Biochemist: The target is a heavy-metal-associated domain-containing protein from a Rhodocyclaceae bacterium.

Target sequence: MNTARFRVAATILSLAQLFAAPGAAIAEAPAPATVVRHTLHVEGMVGDSCPVLITAALRHVDGIHHVEASYATRSATVEYDPGRIGLQRIRRTILRQAGFETTVAQ

Starting antibody Fv, with heavy (HC) and light (LC) chains each numbered sequentially: VH: DVKLVESGGGLVKLGGSLKLSCAASGFTIYYSTMSWVRQTPEKRLELVATIYAESNATYHPDTMKGRFTISRDNAKNTLYLQMSSLKSEDTALYYCARSDEESPQYFVYWGQGTTLTVSS VL: DVVMTQTPLSLPVSLGDPASISCRSSQSLLNSNGDNLLHWYLQKPGQSPKLLIYKASNRASGVPDKFSGSGSGTDFTLKISRVEAEDQGVYFCSQGGHYPITFGGGTKLEIK

Predicted starting complex, target first:
């Protein structure tokens, strides 16, 4: 979902995310998004289809902006809104929905 | 036993500066989303700033931006609030609060608070 | 900012009677996971706020089952089935669905 919702340039650089509501006057510009990125080591990956299970598990989870998973590196990189979801919840979702235990690479 | 103990409050002149501290014990502060929440003399609660778990990402509401800065010292397990350009409406009881591990949208632990009074 | 409106502002109640507090938000608090990001806190006299209910209807650890939360979207209710002296204090609702987190103005519950 695009619709050019959130861009800010100027003083302090922040990633803007999100939205304009059609039809109503918008009292203020949407706030810039806060984004946190983590790479997780993923245990138990056995083939090229395993990354798809991870991305599917996190698709449509509130606060997840981007997921990249790789069999070559046995890892998943997640970008998320830390005010909407915590890393512990992301890791539990991967375990519960995709079946993989994870550890934080950094 | 999770404990949060705020300190550093006091009487400050208009336009002055003050740094609040919150000593945390019973958990490692880096792994928790931590916030400052203030209670005005009218008893209204307002978010002042948040620093997010496992990151250096912070959030300050627009009314606080440029004047207040949240930070932490992981080695001392301590949260800070640097305040500057203080106004009379900043007079309040300032709480240190810890969010839930999975859902950072609500506060599970609160300290006792430290009082800031801004005088003219 | 999302405005949280609590009613009533003052709630005198007889010992043992039920009590009900309303909280309305200016925007929906329902997220894409189906959670209502509305929370309730109790601040007893001389104490810090304490979490009572999270995500509209879940009791926090150690909270008696006489407290129940309900509602969805923009309209939420906290109910106390039988009020006791230790339930006196100010009840705050809070929303976590939108930046910044905001609080209602509080409802002071007193035994009359």
């Amino acid at each position: 979902m695009n619709t050019a919702r959130f861009r800010v340039a100027a003083t302090i650089l922040s990633l803007a995310q999100l939205f304009a509501a059609p039809g109503a006057a918008i009292a203020e510009a949407p706030a810039p998004a806060t984004v946190v990125r983590h790479t997780l080591h993923v245990e138990g990956m056995v083939g090229d289809s395993c990354p798809v299970l991870i991305t599917a598990a996190l698709r449509h989870v509130d606060g997840i902006h981007h997921v990249e998973a790789s069999y070559a590196t046995r890892s998943a990189t997640v970008e998320y809104d830390p005010g909407r979801i915590g890393l512990q919840r992301i890791r539990r979702t991967i375990l519960r929905q995709a079946g993989f235990e994870t550890t934080v690479a950094q | 036993d999770v404990k949060l103990v705020e300190s550093g409050g006091g009487l400050v002149k208009l336009g002055g500066s003050l740094k609040l501290s919150c000593a945390a014990s019973g958990f490692t502060i880096y792994y928790s989303t931590m916030s400052w929440v203030r209670q005005t003399p009218e008893k209204r609660l307002e978010l002042v700033a948040t620093i997010y778990a496992e990151s250096n990402a912070t959030y300050h509401p627009d009314t606080m931006k440029g004047r207040f800065t949240i930070s932490r010292d992981n080695a001392k397990n301590t949260l800070y609030l640097q305040m500057s350009s203080l106004k009379s409406e900043d007079t309040a009881l300032y709480y240190c609060a810890r969010s839930d591990e999975e859902s950072p949208q609500y506060f599970v632990y609160w300290g006792q608070g430290t009082t800031l009074t801004v005088s003219s | 900012d999302v405005v949280m409106t609590q009613t009533p502002l003052s709630l005198p109640v007889s010992l043992g009677d039920p009590a009900s507090i309303s909280c309305r938000s200016s925007q929906s608090l329902l997220n894409s996971n189906g959670d209502n990001l509305l929370h309730w806190y109790l601040q007893k006299p001389g104490q810090s706020p304490k979490l009572l209910i999270y995500k509209a209807s879940n009791r926090a650890s150690g909270v008696p089952d006489k407290f129940s939360g309900s509602g969805s979207g923009t309209d939420f209710t906290l109910k106390i089935s039988r009020v006791e002296a230790e339930d006196q204090g100010v009840y705050f609702c809070s929303q976590g669905g939108h930046y910044p987190i905001t609080f209602g103005g509080g409802t002071k519950l007193e035994i009359k």

Structural biologist: Every structure and every effect on binding here is computed, not measured.

Biochemist: The first trial changes HC Glu102 to Ile and HC Pro104 to Gly, both in CDR-H3. What happens?

Structural biologist: Predicted binding is greatly reduced. Originally, Glu102 makes a backbone hydrogen bond with target Gly86, packs on Gln88, Arg89 and Arg92, and forms a salt bridge with Arg92. Pro104 rests on target Gly83, Arg84 and Ile85. The variant cannot be placed reliably, so losing the charge, loosening the loop or both could be responsible.

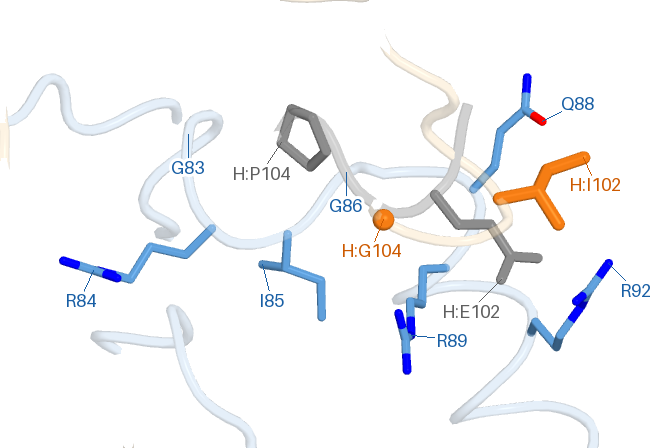
HC Glu102 to Ile and Pro104 to Gly beside target Gly83 to Gly86, Gln88, Arg89 and Arg92, with old side chains gray, new ones orange and target residues blue. Only one of the repeated predictions is pictured each time, with dashes for its possible hydrogen bonds; a bond that most other predictions lack is treated as absent in the text.

Biochemist: What about LC Asn33 to Lys, in CDR-L1?

Structural biologist: The calculation strongly disfavors it. Asn33 lies against target Asp62 and hydrogen bonds to its backbone. Lysine gives up those contacts and brings a positive charge close to target Arg89, where repulsion probably adds to the cost.

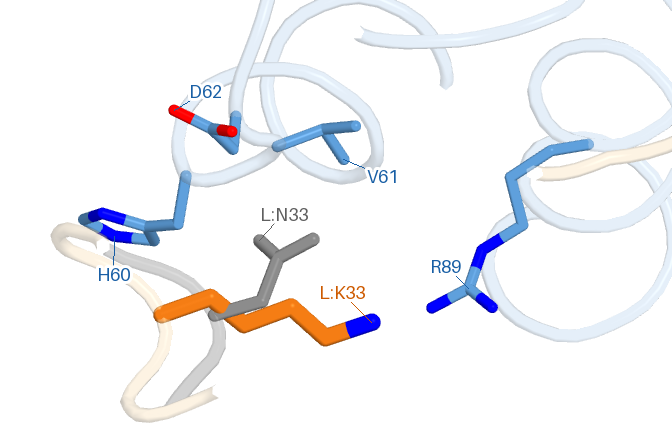
LC Asn33 to Lys, with target His60, Val61, Asp62 and Arg89.

Biochemist: And LC Asn31 to Asp, in the same loop?

Structural biologist: Predicted binding is essentially unchanged. Asn31 hydrogen bonds to target Asp62. Aspartate keeps the packing but trades that bond for an encounter between like charges. LC Ser32 picks up a hydrogen bond to Asp62, which may compensate. We keep the starting design.

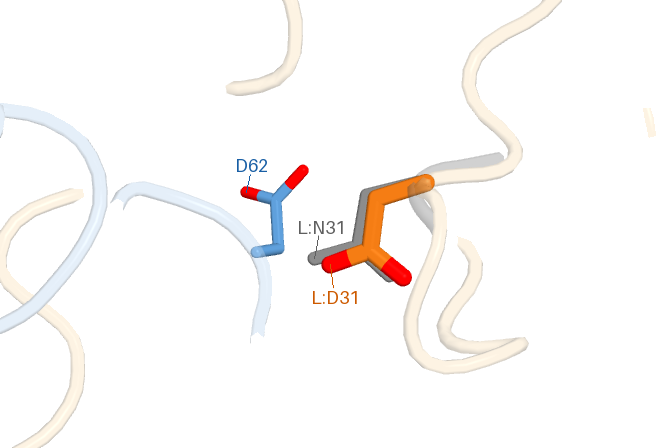
LC Asn31 to Asp, with target Asp62.

Biochemist: How does HC Glu54 to Tyr fare, together with HC Glu101 to Asp?

Structural biologist: Predicted binding is improved, and this becomes the current lead. Glu54, in CDR-H2, offers just a backbone hydrogen bond to target His38. Tyrosine packs against target His38, Leu87 and Val104 and hydrogen bonds to Gln88, so its ring and hydroxyl suit a largely nonpolar patch with a polar edge. In CDR-H3, Asp101 settles against target Gln88, which Glu101 only grazes. LC Asn31 loses its bond to target Asp62. Tyrosine looks like the main contributor, but the substitutions are not separated.

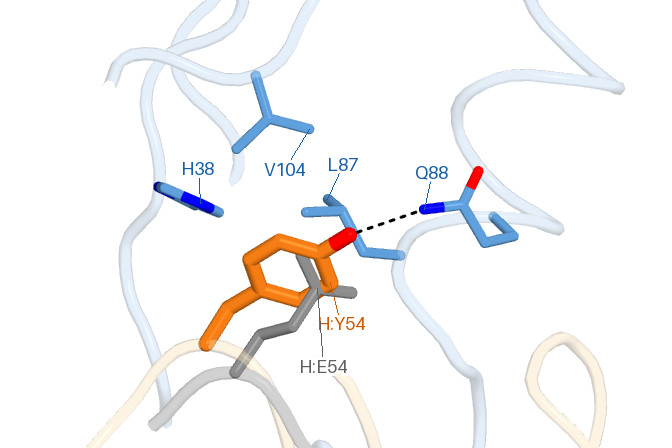
HC Glu54 to Tyr, with target His38, Leu87, Gln88 and Val104.

Biochemist: Next come HC Ser55 to Arg and HC Asp101 to Leu.

Structural biologist: That pair is predicted to be harmful. Arg55 keeps serine's contact with target Val36, adds hydrogen bonds to His38 and the Arg37 backbone, and packs on His38. Leu101 still touches target Gln88, and LC Tyr99 reaches target Pro32. However, HC Tyr54 loses its hydrogen bond to Gln88. The new contacts may come at the expense of a well-placed neighbor.

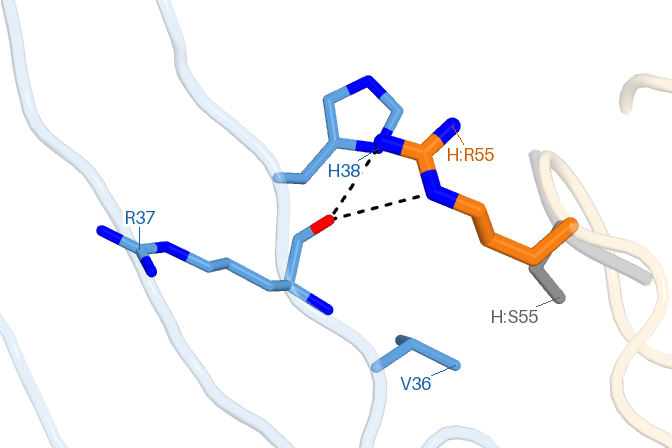
HC Ser55 to Arg, with target Val36, Arg37 and His38.

Biochemist: What follows from HC Tyr52 to Leu with HC Asp101 to His?

Structural biologist: Predicted binding falls sharply. In the current lead, Tyr52 of CDR-H2 covers target Thr34, Pro82 and Gly83, and Asp101 meets Gln88. Aromatic rings often stack well on proline, which leucine may imitate poorly. But the variant has no dependable modelled arrangement, and histidine could share the blame.

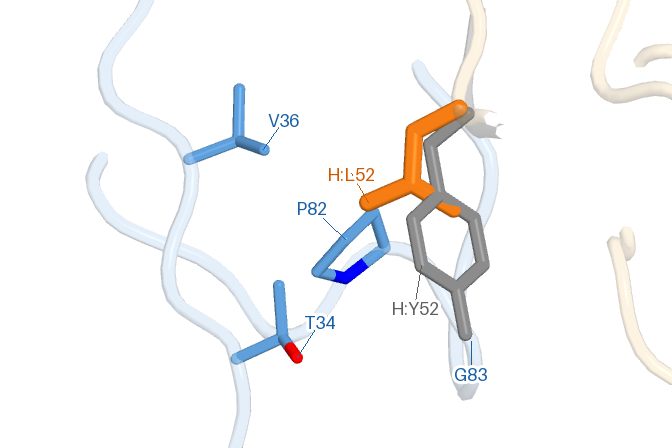
HC Tyr52 to Leu, laid onto the earlier design's pose, with target Thr34, Val36, Pro82 and Gly83.

Biochemist: And LC Tyr99 to Arg, in CDR-L3?

Structural biologist: This is favored by the calculation and joins the current lead. Tyr99 packs on target Asp81 and Gly83, hydrogen bonding to Asp81 and to the Gly83 backbone. Arginine replaces all that with a salt bridge to Asp81. Pairing with this acid's charge appears to be worth more than the ring's contacts.

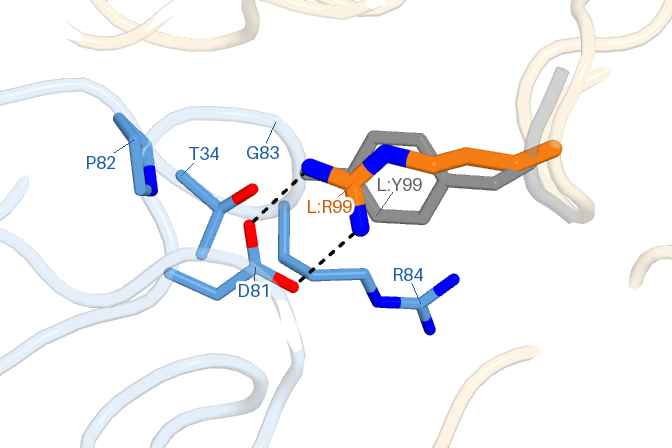
LC Tyr99 to Arg, with target Thr34 and Asp81 to Arg84.

Biochemist: Suppose we combine HC Pro104 to Phe with LC Asp35 to Glu.

Structural biologist: The combination is predicted to be very harmful. Glu35 preserves the aspartate's salt bridge to target Arg89. Phe104, though, leaves proline's place on target Gly83, Arg84 and Ile85 for Arg89, and the antibody shifts. HC Ser103 gains contacts with target Pro82, Ile85 and Gly86, but HC Glu102 loses its backbone bond to Gly86, and both it and HC Asp101 leave Gln88. The bulky ring is the likelier cause, though it is not tested alone.

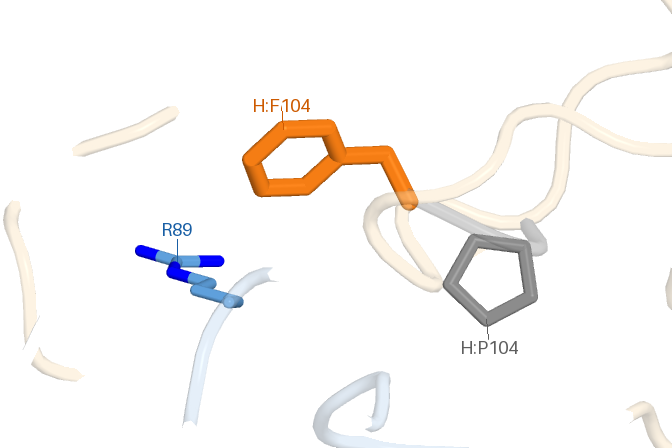
HC Pro104 to Phe near target Arg89, with the old binder laid onto the new pose.

Biochemist: What about HC Tyr52 to Gly plus LC Ser32 to Asn?

Structural biologist: Both together are strongly disfavored by the calculation. With no side chain, Gly52 hardly reaches target Pro82 and abandons Thr34 and Gly83. Asn32 only brushes target His60 and Asp62, whereas serine hydrogen bonds to Asp62. Each chain loses something, so the cost cannot be apportioned.

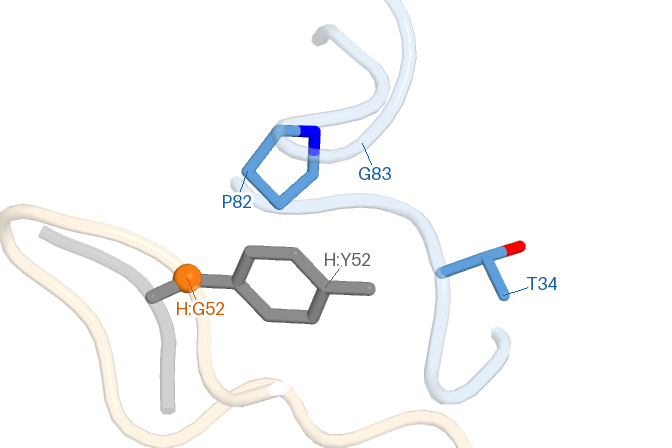
HC Tyr52 to Gly, with target Thr34, Pro82 and Gly83.

Biochemist: And HC Tyr31 to Leu with HC Ser55 to Leu?

Structural biologist: Predicted binding is reduced. Position 31, in CDR-H1, has no lasting target contact either way. Leu55 adds target Pro82 to its Val36 contact, and LC Asn31 regains its bond to target Asp62. Meanwhile HC Tyr52 leaves target Thr34, and HC Tyr54 loses its backbone hydrogen bond to His38. As with arginine, a larger residue at 55 may unsettle its neighbors, though an indirect effect from HC position 31 is possible.

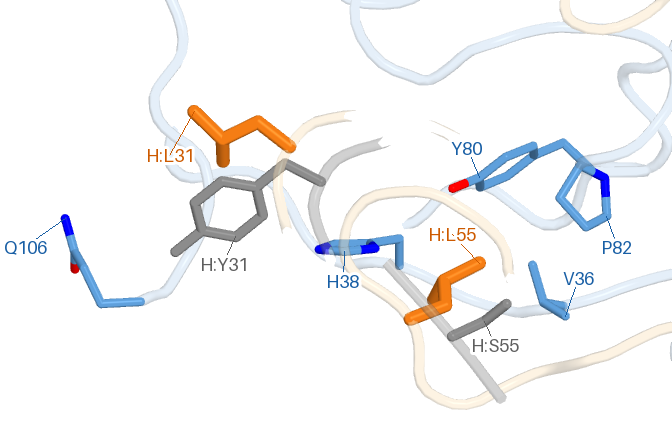
HC Ser55 to Leu and Tyr31 to Leu, with target Val36, His38, Tyr80, Pro82 and Gln106.

Biochemist: What does LC Gly97 to Ala do?

Structural biologist: It is predicted to be harmless, with no clear gain. This CDR-L3 residue hydrogen bonds to target Arg84 through its backbone, which alanine does equally well. The current lead keeps glycine.

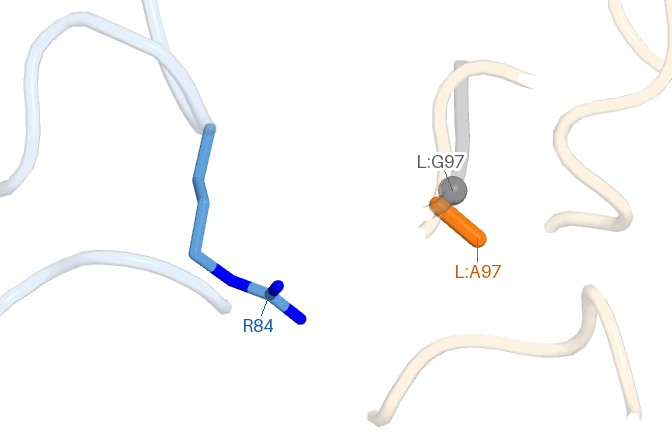
LC Gly97 to Ala, with target Arg84.

Biochemist: How about HC Thr58 to Ile together with LC Asn33 to Glu?

Structural biologist: The calculation favors the pair, and both enter the current lead. Glu33 retains the packing and backbone hydrogen bond at target Asp62, adds packing on Val61 and forms a salt bridge with Arg89. LC Lys55 no longer sits close to that arginine, and LC Asn31 takes over from LC Ser32 in bonding to Asp62. Ile58, in CDR-H2, merely skims target Thr34, where threonine has no stable contact. Given the lysine result at 33, charge matching is the plausible explanation, although isoleucine may contribute.

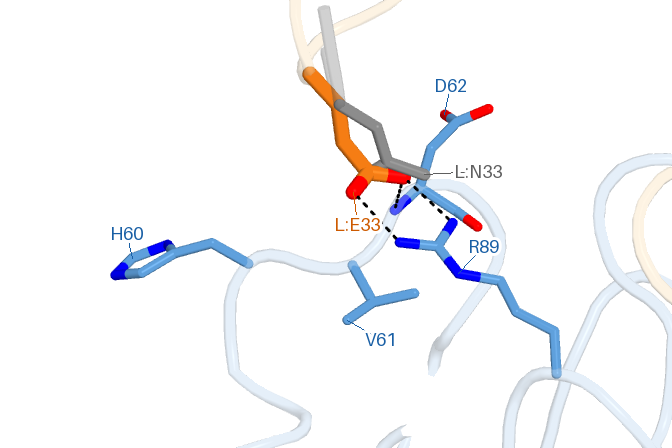
LC Asn33 to Glu, with target His60, Val61, Asp62 and Arg89.

Biochemist: And LC Asn31 to Lys?

Structural biologist: That is predicted to be harmful. Lysine might seem a natural partner for target Asp62, but it loses asparagine's contacts there and ends up near target Arg84. HC Gln105 stops packing on Arg84, and LC Lys55 again approaches target Arg89. Since aspartate is tolerated at 31, a long, positive side chain seems to be the problem.

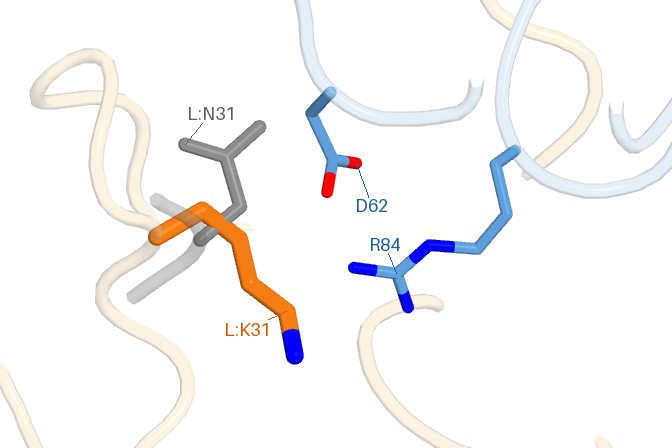
LC Asn31 to Lys, with target Asp62 and Arg84.

Biochemist: What happens with HC Asp101 to Leu on its own?

Structural biologist: Predicted binding stays about the same, and aspartate is retained. Both residues pack on target Gln88, so that contact apparently needs no charge. This points to HC Arg55 as the trouble in the earlier pairing, although the current lead has changed since then.

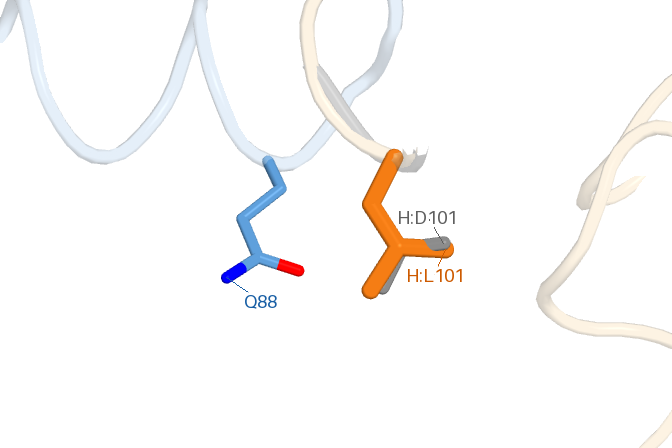
HC Asp101 to Leu, with target Gln88.

Biochemist: And HC Pro104 to Glu?

Structural biologist: Predicted binding is greatly reduced. Glutamate gains a salt bridge to target Arg89 but forfeits the packing on Gly83, Arg84 and Ile85. HC Glu102 also stops packing on target Gln88 and Arg92, and HC Tyr52 leaves Thr34. This substitution isolates position 104, and suggests that proline's fit and rigidity support contacts well beyond its own.

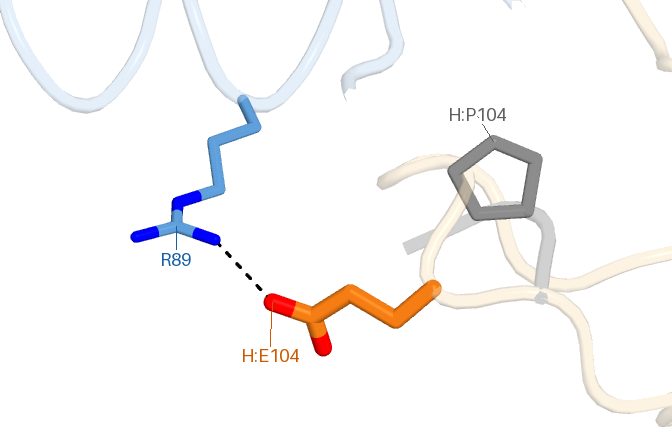
HC Pro104 to Glu near target Arg89, with the old binder laid onto the new pose.

Biochemist: What about HC Tyr52 to Val with LC Ser32 to Thr?

Structural biologist: They are disfavored by the calculation. Valine keeps target Pro82 but loses Thr34 and Gly83, and the antibody repositions. Thr32 hydrogen bonds to target Asp62, which serine now scarcely touches, and LC Arg99 reaches Thr34. Those gains seem insufficient to replace the ring, though every substitution at 52 comes with a second change.

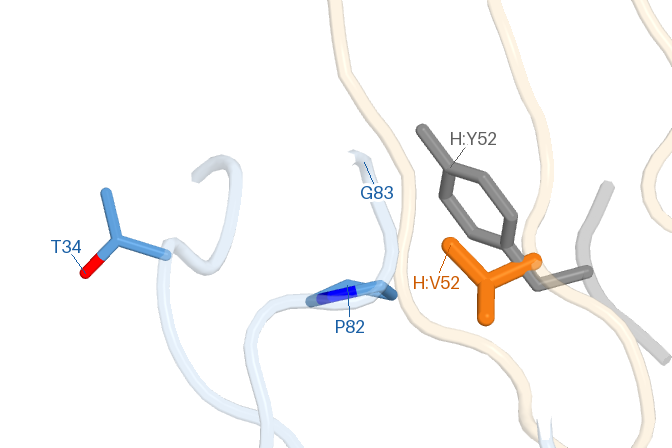
HC Tyr52 to Val, with target Thr34, Pro82 and Gly83.

Biochemist: And HC Tyr54 to Met with HC Pro104 to Met?

Structural biologist: Predicted binding drops steeply. Met54 keeps the backbone bond to target His38 and the packing on Leu87 and Val104, but loses the His38 packing and the Gln88 hydrogen bond. Met104 finds no lasting contact. HC Glu102 gains a salt bridge to target Arg89 while losing its packing on Gln88 and Arg92, and HC Gln105 loses its bond to the Arg84 backbone. Removing proline could explain much of this, leaving the cost of Met54 uncertain.

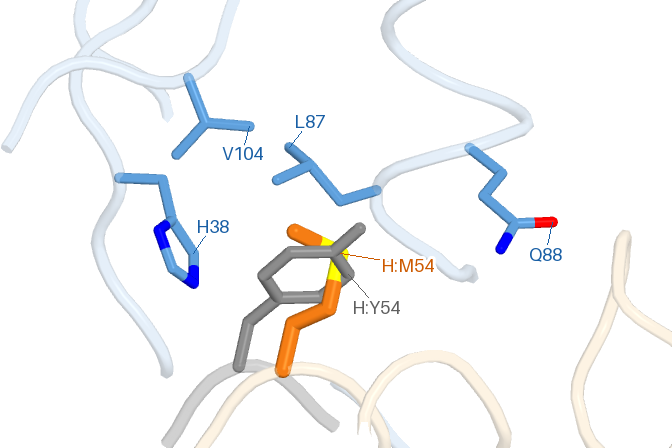
HC Tyr54 to Met, with target His38, Leu87, Gln88 and Val104.

Biochemist: Which design comes out best overall?

Structural biologist: The one carrying HC Glu54 to Tyr, Thr58 to Ile and Glu101 to Asp, with LC Asn33 to Glu and Tyr99 to Arg. Its predicted binding is greatly improved over the start, and its interface is modelled with confidence.

Its sequence is: VH: DVKLVESGGGLVKLGGSLKLSCAASGFTIYYSTMSWVRQTPEKRLELVATIYAYSNAIYHPDTMKGRFTISRDNAKNTLYLQMSSLKSEDTALYYCARSDDESPQYFVYWGQGTTLTVSS VL: DVVMTQTPLSLPVSLGDPASISCRSSQSLLNSEGDNLLHWYLQKPGQSPKLLIYKASNRASGVPDKFSGSGSGTDFTLKISRVEAEDQGVYFCSQGGHRPITFGGGTKLEIK

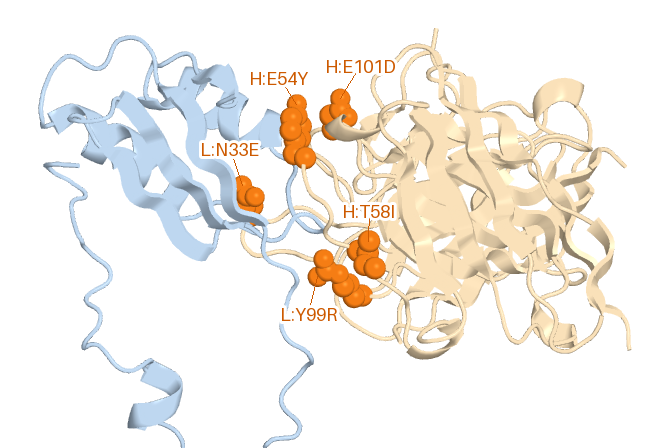
The whole final complex, with the target pale blue, the binder pale orange and side chains that differ from the start as orange spheres.

Biochemist: So what does this target want from a binder?

Structural biologist: The predictions favor a CDR-H3 fitted closely to the target from Gly83 to Arg92. That means proline at HC 104, with Glu102 bonding to Gly86 and pairing with Arg92, and Gln105 holding Arg84. In CDR-H2 they favor tyrosine at 52 over target Pro82, tyrosine at 54 against His38, Leu87 and Val104, and a small residue at 55, although that evidence comes from paired substitutions.

On the light chain, they favor matched charges: arginine at 99 for target Asp81, and glutamate at 33 for Arg89. Asparagine at LC 31 suits target Asp62, with aspartate tolerated. HC 101 also accepts leucine, and LC 97 alanine.

They argue against lysine at LC 31 or 33, near the target's arginines, and against shrinking HC Tyr52, enlarging HC Ser55 or replacing HC Pro104, even when the replacement offers a new salt bridge.